Sequence variants of a minibinder against bacterial YffB

The binder covers a surface of the bacterial protein YffB where two loops each run into a helix. One stretch presents asparagines, a cysteine and a threonine, and the other a glycine, a methionine, an arginine and more asparagines. The binder is a helical minibinder of 70 residues. All structures and binding effects described here are computed, and only experiments could confirm them.

Target sequence: MKLYGIPNCNTVKKARTWLDENSVAYEFHDFKKLGIDEATIKQWLTQQPWDKLVNRAGMTWRNLSDAEIATVTDNLSAMQLMMTKTSVIKRPLLVKDDSLLALGFDEATYQQLFNH

Starting binder sequence: QPRLLSLSEAAELIRRYIRSGDKEIMLRAFREANLTEDDKDQLDEYFQFYEKQGDSRGLEALAERLERQQ

Folding the sequences together gives this model.
């Protein structure tokens, strides 16, 4: 079980607290310390299209120039953006054995994944 | 060379954004202020929360903290 995110994000903290309180073992992957590799993003993109993985409501996306936004048109171009600006990736991501189980934190979703 | 905004200037831009809803003010604070990466992440999260739900309390608390750090 891996949880990807940024430790100072309140939503990521909520997910980590839930996992700890429910005794779910996981490894935390800090995007800011470790970045993210191409193989990992490709594996996610086999399961979700890029528009589900990229947070276009956030400030990192909104601060892209018009030219930069215009380059992001498919999974490949979005992967390049996610590798260079990990803050555009929706967080947290919950992954088990390369299966993307959840995007963001929703307590009911986490309860369904682990309490049955 | 454009200088980075002070923490006090960033706090004022956050408050102006709360009053006006003008996203360009917030983009300027995010882009030009002398914020740590942690503060940028919190600003981004609180901005999105305010945009979705209209709750300015996170942005207000951040602005107050930035002024105290000035």
């Amino acid at each position: 079980m891996k949880l990807y995110g940024i430790p100072n994000c309140n939503t990521v903290k909520k997910a980590r607290t839930w996992l700890d309180e429910n005794s779910v073992a996981y490894e935390f992957h800090d995007f800011k310390k470790l970045g993210i590799d191409e193989a990992t993003i490709k594996q996610w993109l086999t399961q979700q299209p890029w528009d589900k993985l990229v947070n276009r409501a956030g400030m990192t996306w909104r601060n892209l120039s018009d030219a930069e936004i215009a380059t992001v048109t498919d999974n490949l171009s979005a992967m390049q953006l996610m590798m260079t600006k990990t803050s555009v990736i929706k967080r947290p991501l919950l992954v088990k054995d390369d299966s993307l189980l959840a995007l963001g934190f929703d307590e009911a979703t986490y309860q369904q994944l682990f309490n049955h | 060379q454009p200088r980075l905004l002070s923490l006090s200037e960033a706090a004022e831009l956050i408050r102006r954004y709360i009053r006006s809803g003008d996203k360009e003010i917030m983009l300027r604070a995010f882009r030009e202020a002398n914020l740590t990466e942690d503060d940028k992440d919190q600003l981004d999260e609180y901005f999105q929360f305010y945009e979705k739900q209209g709750d300015s309390r996170g942005l207000e608390a951040l602005a107050e903290r930035l002024e105290r750090q000035q």

In the starting model, the binder's second helix lays Lys23, Met26, Leu27, Phe30 and Arg31 over target Met59, Arg62 and Asn63. From its third helix, Asp44, Phe47 and Gln48 meet the target between Asn55 and Arg62, Gln42 and Glu45 meet it between Asn8 and Thr11, and Asp41 pairs with target Lys32. Each round makes one or more swaps in the running best, which is initially this design.

Round 1 makes the swap K23V, and computationally the variant binds more favorably than the starting design. Binder Lys23, on the second helix, lies against target Arg62, bringing like charges together. Valine only grazes that arginine, which now forms a salt bridge with binder Glu51. Removing the positive charge probably relieves repulsion and lets this pair form. K23V is carried forward.

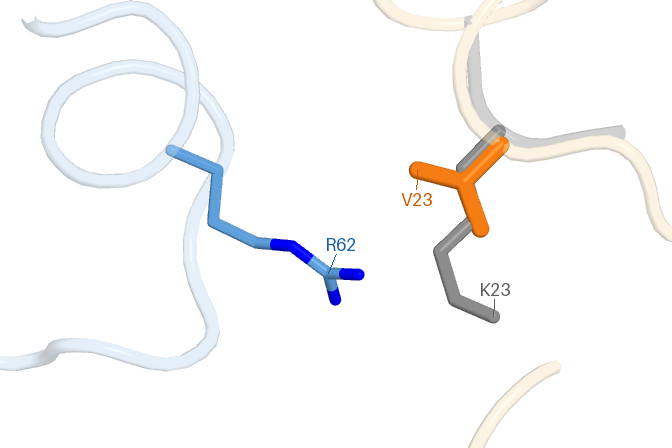
K23V beside target Arg62, with the old side chain gray, the new one orange and the target's residues blue. Here and below, any dashes link polar atoms that lie close in one sampled model; some don't hold up in repeat predictions, and the text doesn't count them.

Round 2 sets F49H against the running best, and its predicted binding is about equivalent. Neither ring at this third-helix position keeps a steady contact with the target. A hydrogen bond from binder Tyr46 to target Asn10 disappears at no evident cost. Phe49 stays.

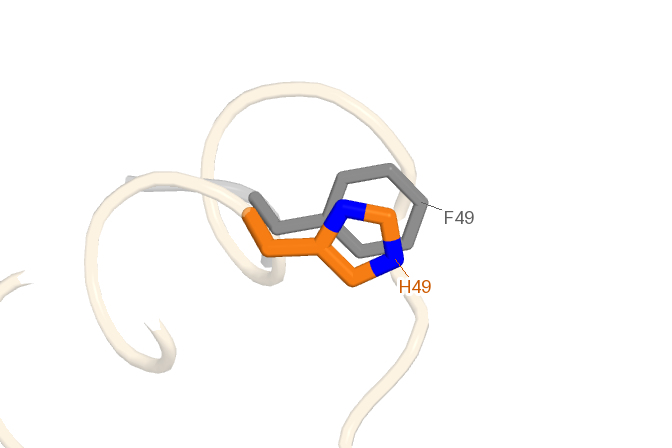
F49H, with no target residue near enough to be drawn.

What Q48T produces in round 3 is essentially unaltered binding in the model. Binder Gln48 hydrogen bonds to target Asn55 and rests on Ala57 and Gly58 in the same loop. The shorter threonine keeps the bond but gives up the packing. Meanwhile binder Phe30 reaches target Asn63, and binder Asp41 gains hydrogen bonds to target Ser87 and Arg91, which may compensate. The swap is not kept.

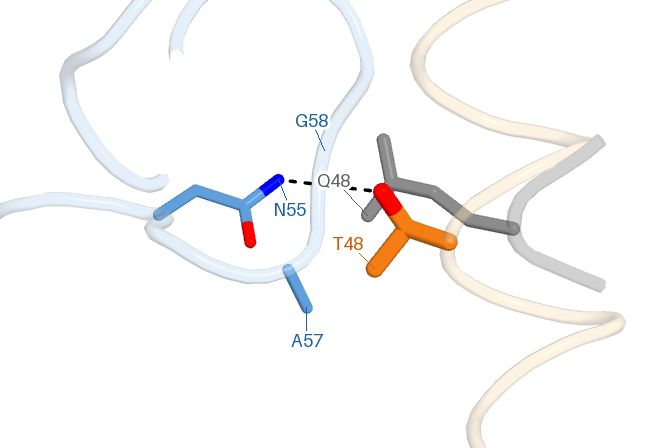
Q48T with target Asn55, Ala57 and Gly58.

With E37D+D44I+E45P in place in round 4, the binder is expected to bind far worse. In the running best, these third-helix acids all engage the target: Glu37 pairs with its Lys32, Asp44 hydrogen bonds to the backbone of its Met59, and Glu45 to the backbone of its Asn10 and Thr11. The variant cannot be placed reliably on the target. Isoleucine and proline side chains cannot make such bonds, and proline may also distort the helix, but the individual effects cannot be separated. None of the swaps is retained.

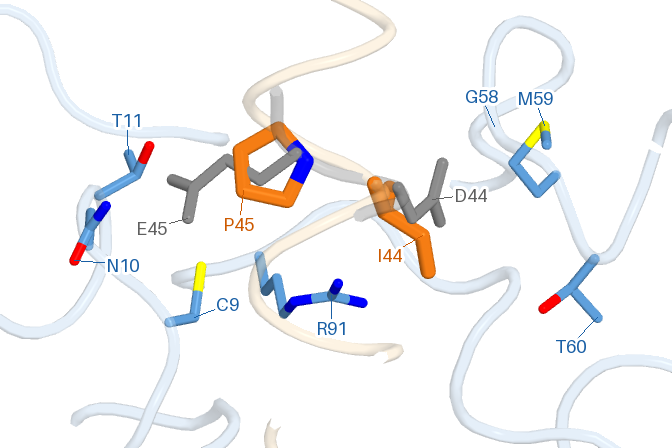
E45P and D44I laid onto the earlier design's pose, with target Cys9, Asn10, Thr11, Gly58, Met59, Thr60 and Arg91.

In round 5, the binder carrying E45Y is computed to bind less well than the running best. Binder Glu45 nestles against target Cys9 and Asn10 and hydrogen bonds to the Thr11 side chain as well as the neighboring backbone. This is the first turn of a target helix, where exposed amide groups generally welcome a negative charge. Tyrosine merely leans on target Asn10, and binder Leu27 slips off target Met59. New contacts from binder Gln42 to the backbone of target Asn8, and from binder Leu43 to target Met59, apparently fall short of compensating. Glu45 stays.

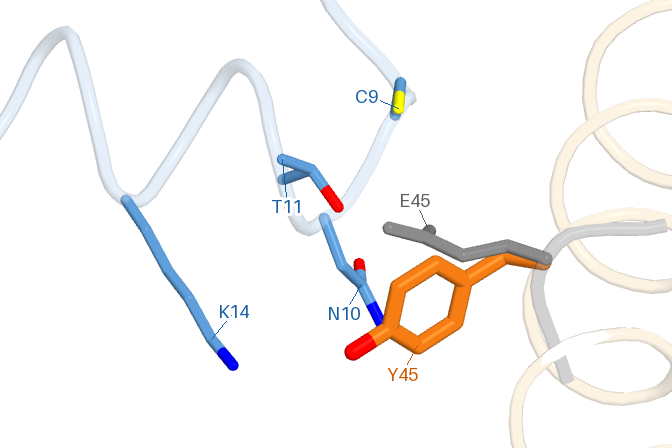
E45Y with target Cys9, Asn10, Thr11 and Lys14.

The F47D variant of round 6 is compared with the running best, and its predicted binding is far worse. Binder Phe47 covers target Met59 and Arg62 from the third helix. Aspartate still touches the methionine and even forms a salt bridge with the arginine, but binder Gln48 leaves target Ala57 and Gly58, and binder Asp41 leaves target Ile6. A charge pair seems a poor substitute for a broad nonpolar ring here, and the swap is dropped.

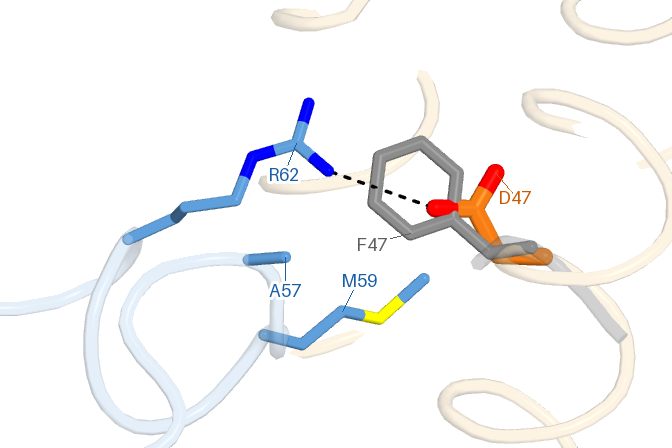
F47D with target Ala57, Met59 and Arg62.

What D44A produces in round 7 is much weaker predicted binding. Binder Asp44 sits against target Gly58 and Met59 and accepts a hydrogen bond from the methionine's backbone, again at the start of a target helix. With alanine, no dependable bound arrangement emerges. This lone swap points to the aspartate as an anchor, probably because its carboxylate caps that helix. Asp44 is retained.

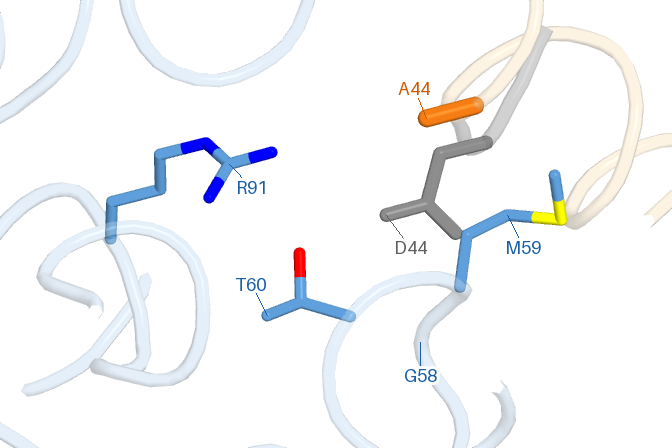
D44A with target Gly58, Met59, Thr60 and Arg91.

With F30Y in place in round 8, the binder is expected to bind about as well as before. In the running best, Phe30 on the second helix rests on target Met59. Tyrosine preserves that contact and extends to target Asn63, but the added reach brings no clear benefit, so the running best is unchanged.

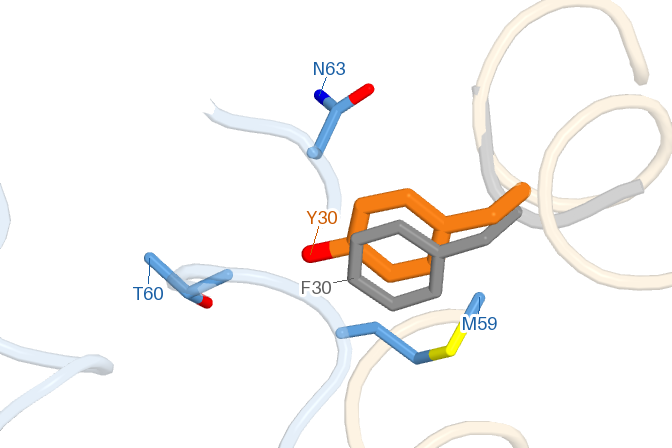
F30Y with target Met59, Thr60 and Asn63.

Round 9 tries E45H, and computationally it binds far less favorably than the running best. Like tyrosine, histidine touches target Asn10 without reproducing the glutamate's hydrogen bonds, and binder Leu27 again loses target Met59. This supports a need for the carboxylate, although the contacts do not explain why histidine costs more than tyrosine. The swap is discarded.

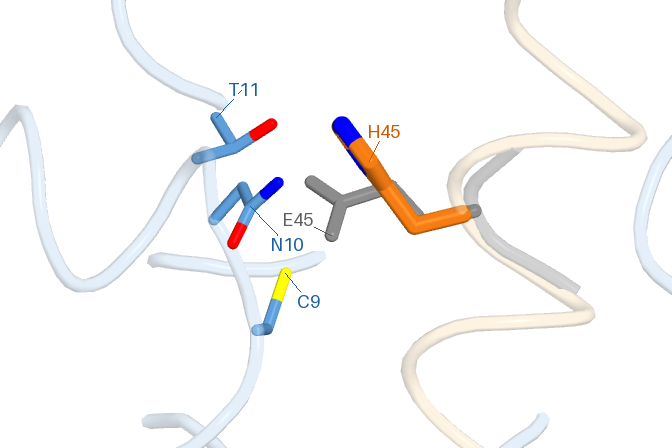
E45H with target Cys9, Asn10 and Thr11.

Round 10 weighs F30I+D38F+Q42F against the running best, and its modelled binding is far worse. Beforehand, binder Phe30 lies on target Met59, while on the third helix Asp38 contacts target Asn8 and Gln42 just brushes it. The variant has no trustworthy placement from which to read new contacts. Bulky rings may crowd the polar loop, or isoleucine may cover the methionine poorly, but no single swap can be blamed. All are set aside.

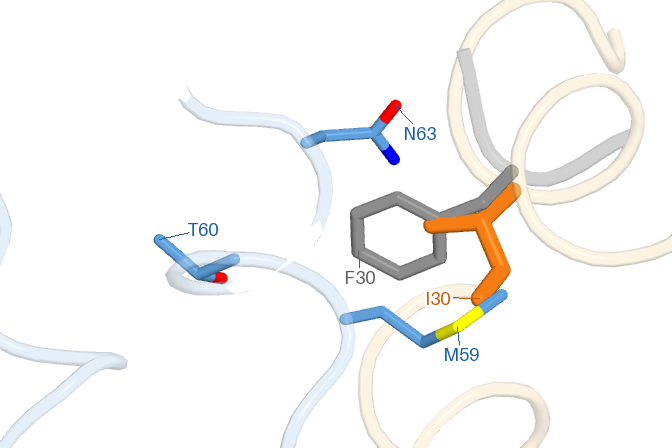
F30I laid onto the earlier design's pose, with target Met59, Thr60 and Asn63.

What F30W produces in round 11 is tighter predicted binding. Where the binder's phenylalanine meets only target Met59, tryptophan spans both Met59 and Asn63. Tyrosine reaches the same pair in round 8 without a gain, so simply touching the asparagine is not enough. The larger indole ring probably covers this face of the target helix more fully. F30W joins K23V in the running best.

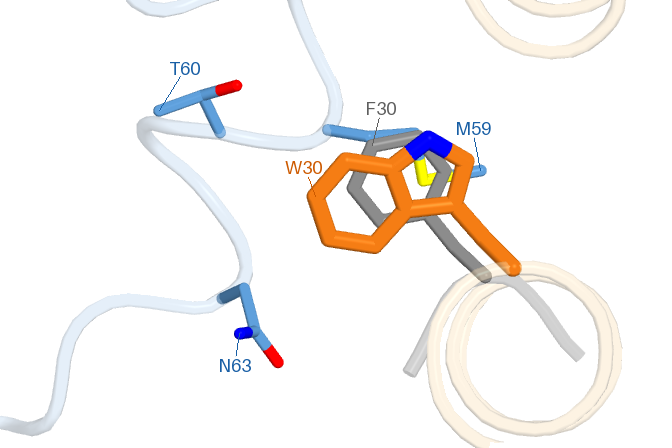
F30W with target Met59, Thr60 and Asn63.

With M26L in place in round 12, the binder is predicted to hold the target about equally well. Methionine and leucine both offer target Met59 a nonpolar partner from the second helix, and extra packing between binder Arg31 and target Asn63 makes no evident difference. The swap is not adopted.

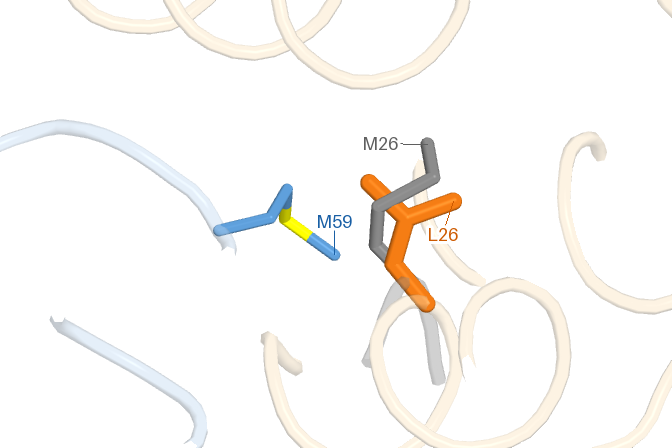
M26L with target Met59.

In round 13, the binder carrying Q1G+G21R+M26I is computed to bind better than the running best. Binder positions 1 and 21 lie in loops and have no lasting target contact before or after. Ile26 sits against target Met59, as the methionine it replaces does. Its branched, less flexible side chain may fit better, or the loop swaps may act indirectly; the contacts do not settle the matter. All three swaps are carried forward.

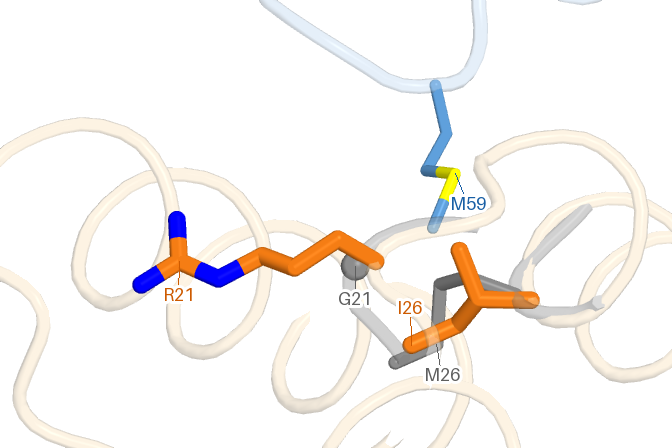
M26I and G21R with target Met59.

Round 14 compares W30Y with the new running best, and its predicted binding is worse. Binder Trp30 spans target Met59 and Asn63, whereas tyrosine here holds only the methionine. Binder Arg31 gains packing against target Asn63, but binder Leu27 loses it, and the salt bridge from binder Glu51 to target Arg62 opens. The larger ring again seems the better fit, and Trp30 stays.

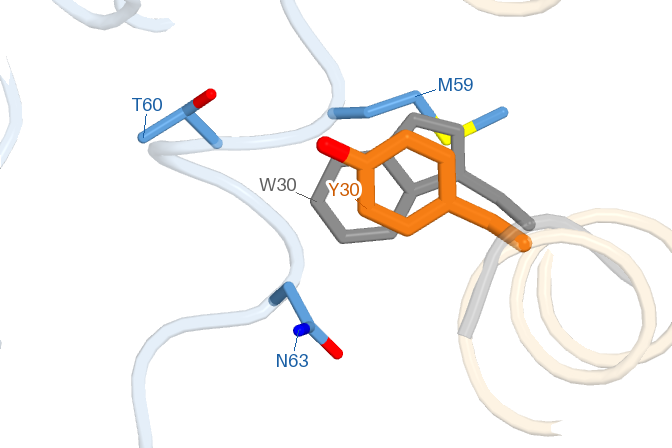
W30Y with target Met59, Thr60 and Asn63.

What D38N+E45R+F47V produces in round 15 is far weaker binding in the model. Binder Asn38 only skims target Asn8, to which the aspartate hydrogen bonds. Binder Arg45 hardly reaches target Asn10 and brings a positive charge to the glutamate's site. Binder Val47 keeps target Met59 but loses Arg62, and binder Gln48 lets go of target Asn55 and Gly58. Any of these losses could contribute, and the set is dropped.

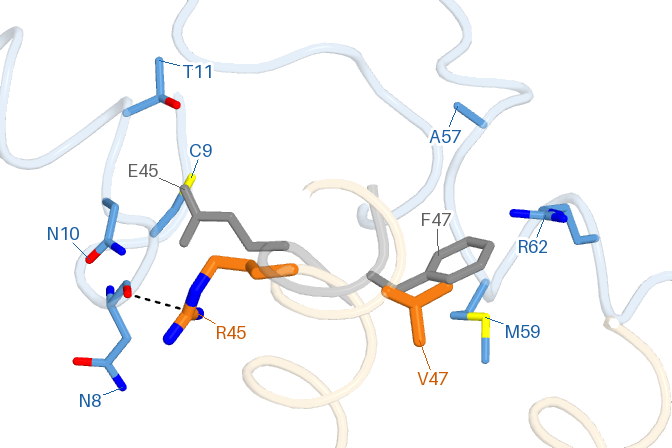
E45R and F47V with target Asn8, Cys9, Asn10, Thr11, Ala57, Met59 and Arg62.

With I26L+W30Y+E45V in place in round 16, the binder is expected to bind much worse. Binder Leu26 and Tyr30 keep their predecessors' partners. Binder Val45 still lies against target Cys9 and Asn10 but makes none of the glutamate's hydrogen bonds. That loss is a likely contributor, though W30Y also carries a cost alone. A new salt bridge from binder Asp44 to target Arg91 and packing of binder Arg31 against target Asn63 do not rescue the variant, which is not kept.

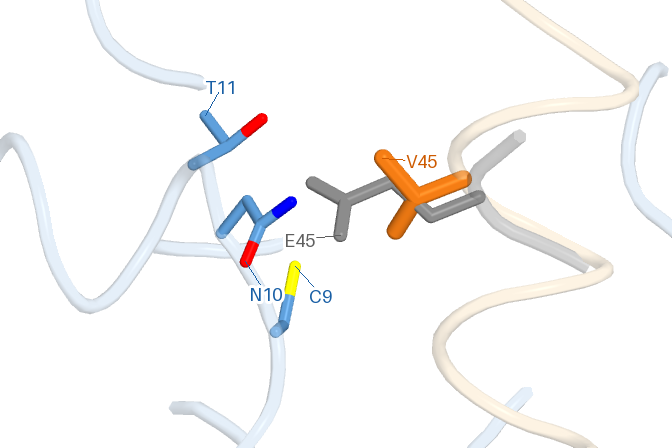
E45V with target Cys9, Asn10 and Thr11.

Round 17 tries V23L, which computationally binds comparably to the running best. The longer leucine settles against target Arg62, where valine makes only glancing contact. This suggests that the benefit in round 1 comes from removing the lysine, with packing at this position mattering little. Binder Val23 stays.

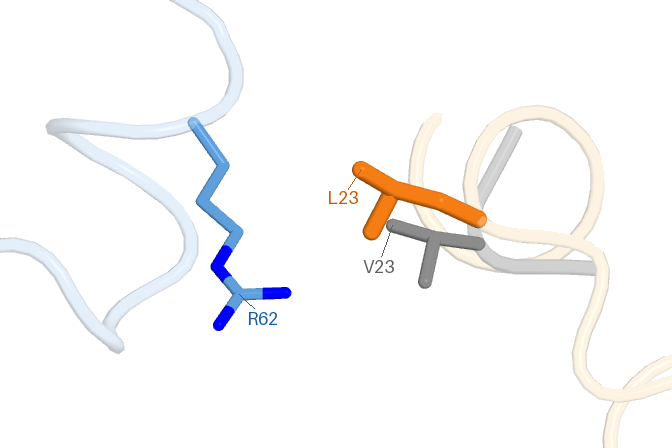
V23L with target Arg62.

The E24S variant of round 18 is set against the running best, and its predicted binding is roughly equivalent. Neither side chain at this second-helix position engages the target steadily. Binder Leu27 loses touch with target Met59 without a clear penalty, and the running best stands.

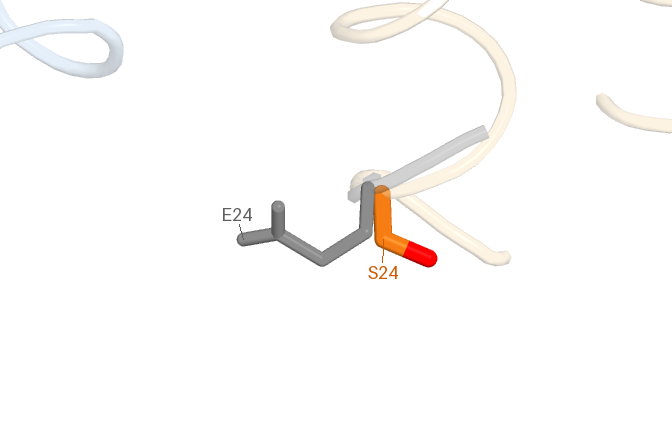
E24S, with no target residue near enough to be drawn.

What L43F+D44L+F47W produces in round 19 is far weaker predicted binding. All three binder positions face target Met59: Leu43 grazes it, Asp44 bonds to its backbone, and Phe47 covers it along with target Arg62. The variant yields no reliable complex. Losing the aspartate could be enough, judging by D44A, so the effect of the larger rings remains unknown. The swaps are not kept.

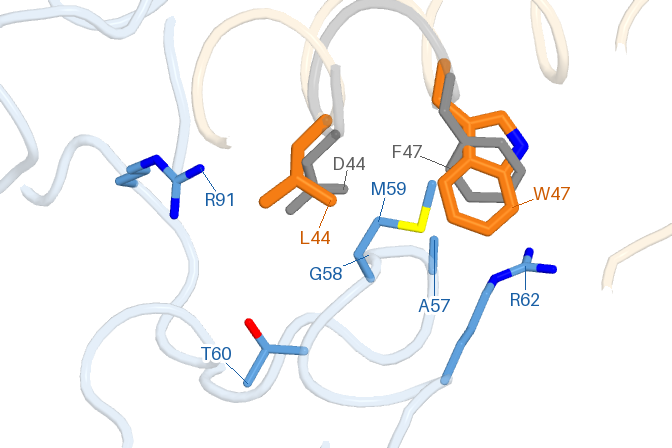
D44L and F47W laid onto the earlier design's pose, with target Ala57, Gly58, Met59, Thr60, Arg62 and Arg91.

The best design overall is that of round 13, carrying Q1G+G21R+K23V+M26I+F30W. Its predicted binding is far better than that of the start, and its interface is modelled with confidence.

Final binder sequence: GPRLLSLSEAAELIRRYIRSRDVEIILRAWREANLTEDDKDQLDEYFQFYEKQGDSRGLEALAERLERQQ

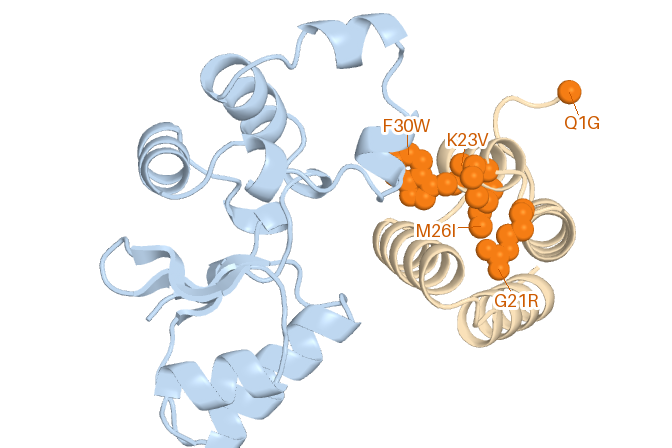
The whole final complex, with the target pale blue, the binder pale orange and the side chains that differ from the start as orange spheres.

Against this surface, the predictions favor a binder that offers an acidic side chain to the start of each of the two target helices: Asp44 to the backbone of target Met59, and Glu45 to target Asn10 and Thr11. They also favor nonpolar cover around target Met59, with phenylalanine at binder position 47, tryptophan in preference to phenylalanine or tyrosine at 30, and side chains such as Ile26 and Leu27 alongside. An uncharged valine or leucine suits binder position 23, next to the pairing of binder Glu51 with target Arg62. Binder Glu37 and Asp41 at target Lys32, Asp38 at target Asn8 and Arg31 at target Asn63 add polar contacts whose separate worth is untested. Binder position 48 accepts glutamine or threonine, both bonding to target Asn55, while 24 and 49 tolerate the swaps tried. The changes to avoid, by these predictions, are replacing either anchoring acid, trading the ring at 47 for a small charged group, and placing a lysine beside target Arg62.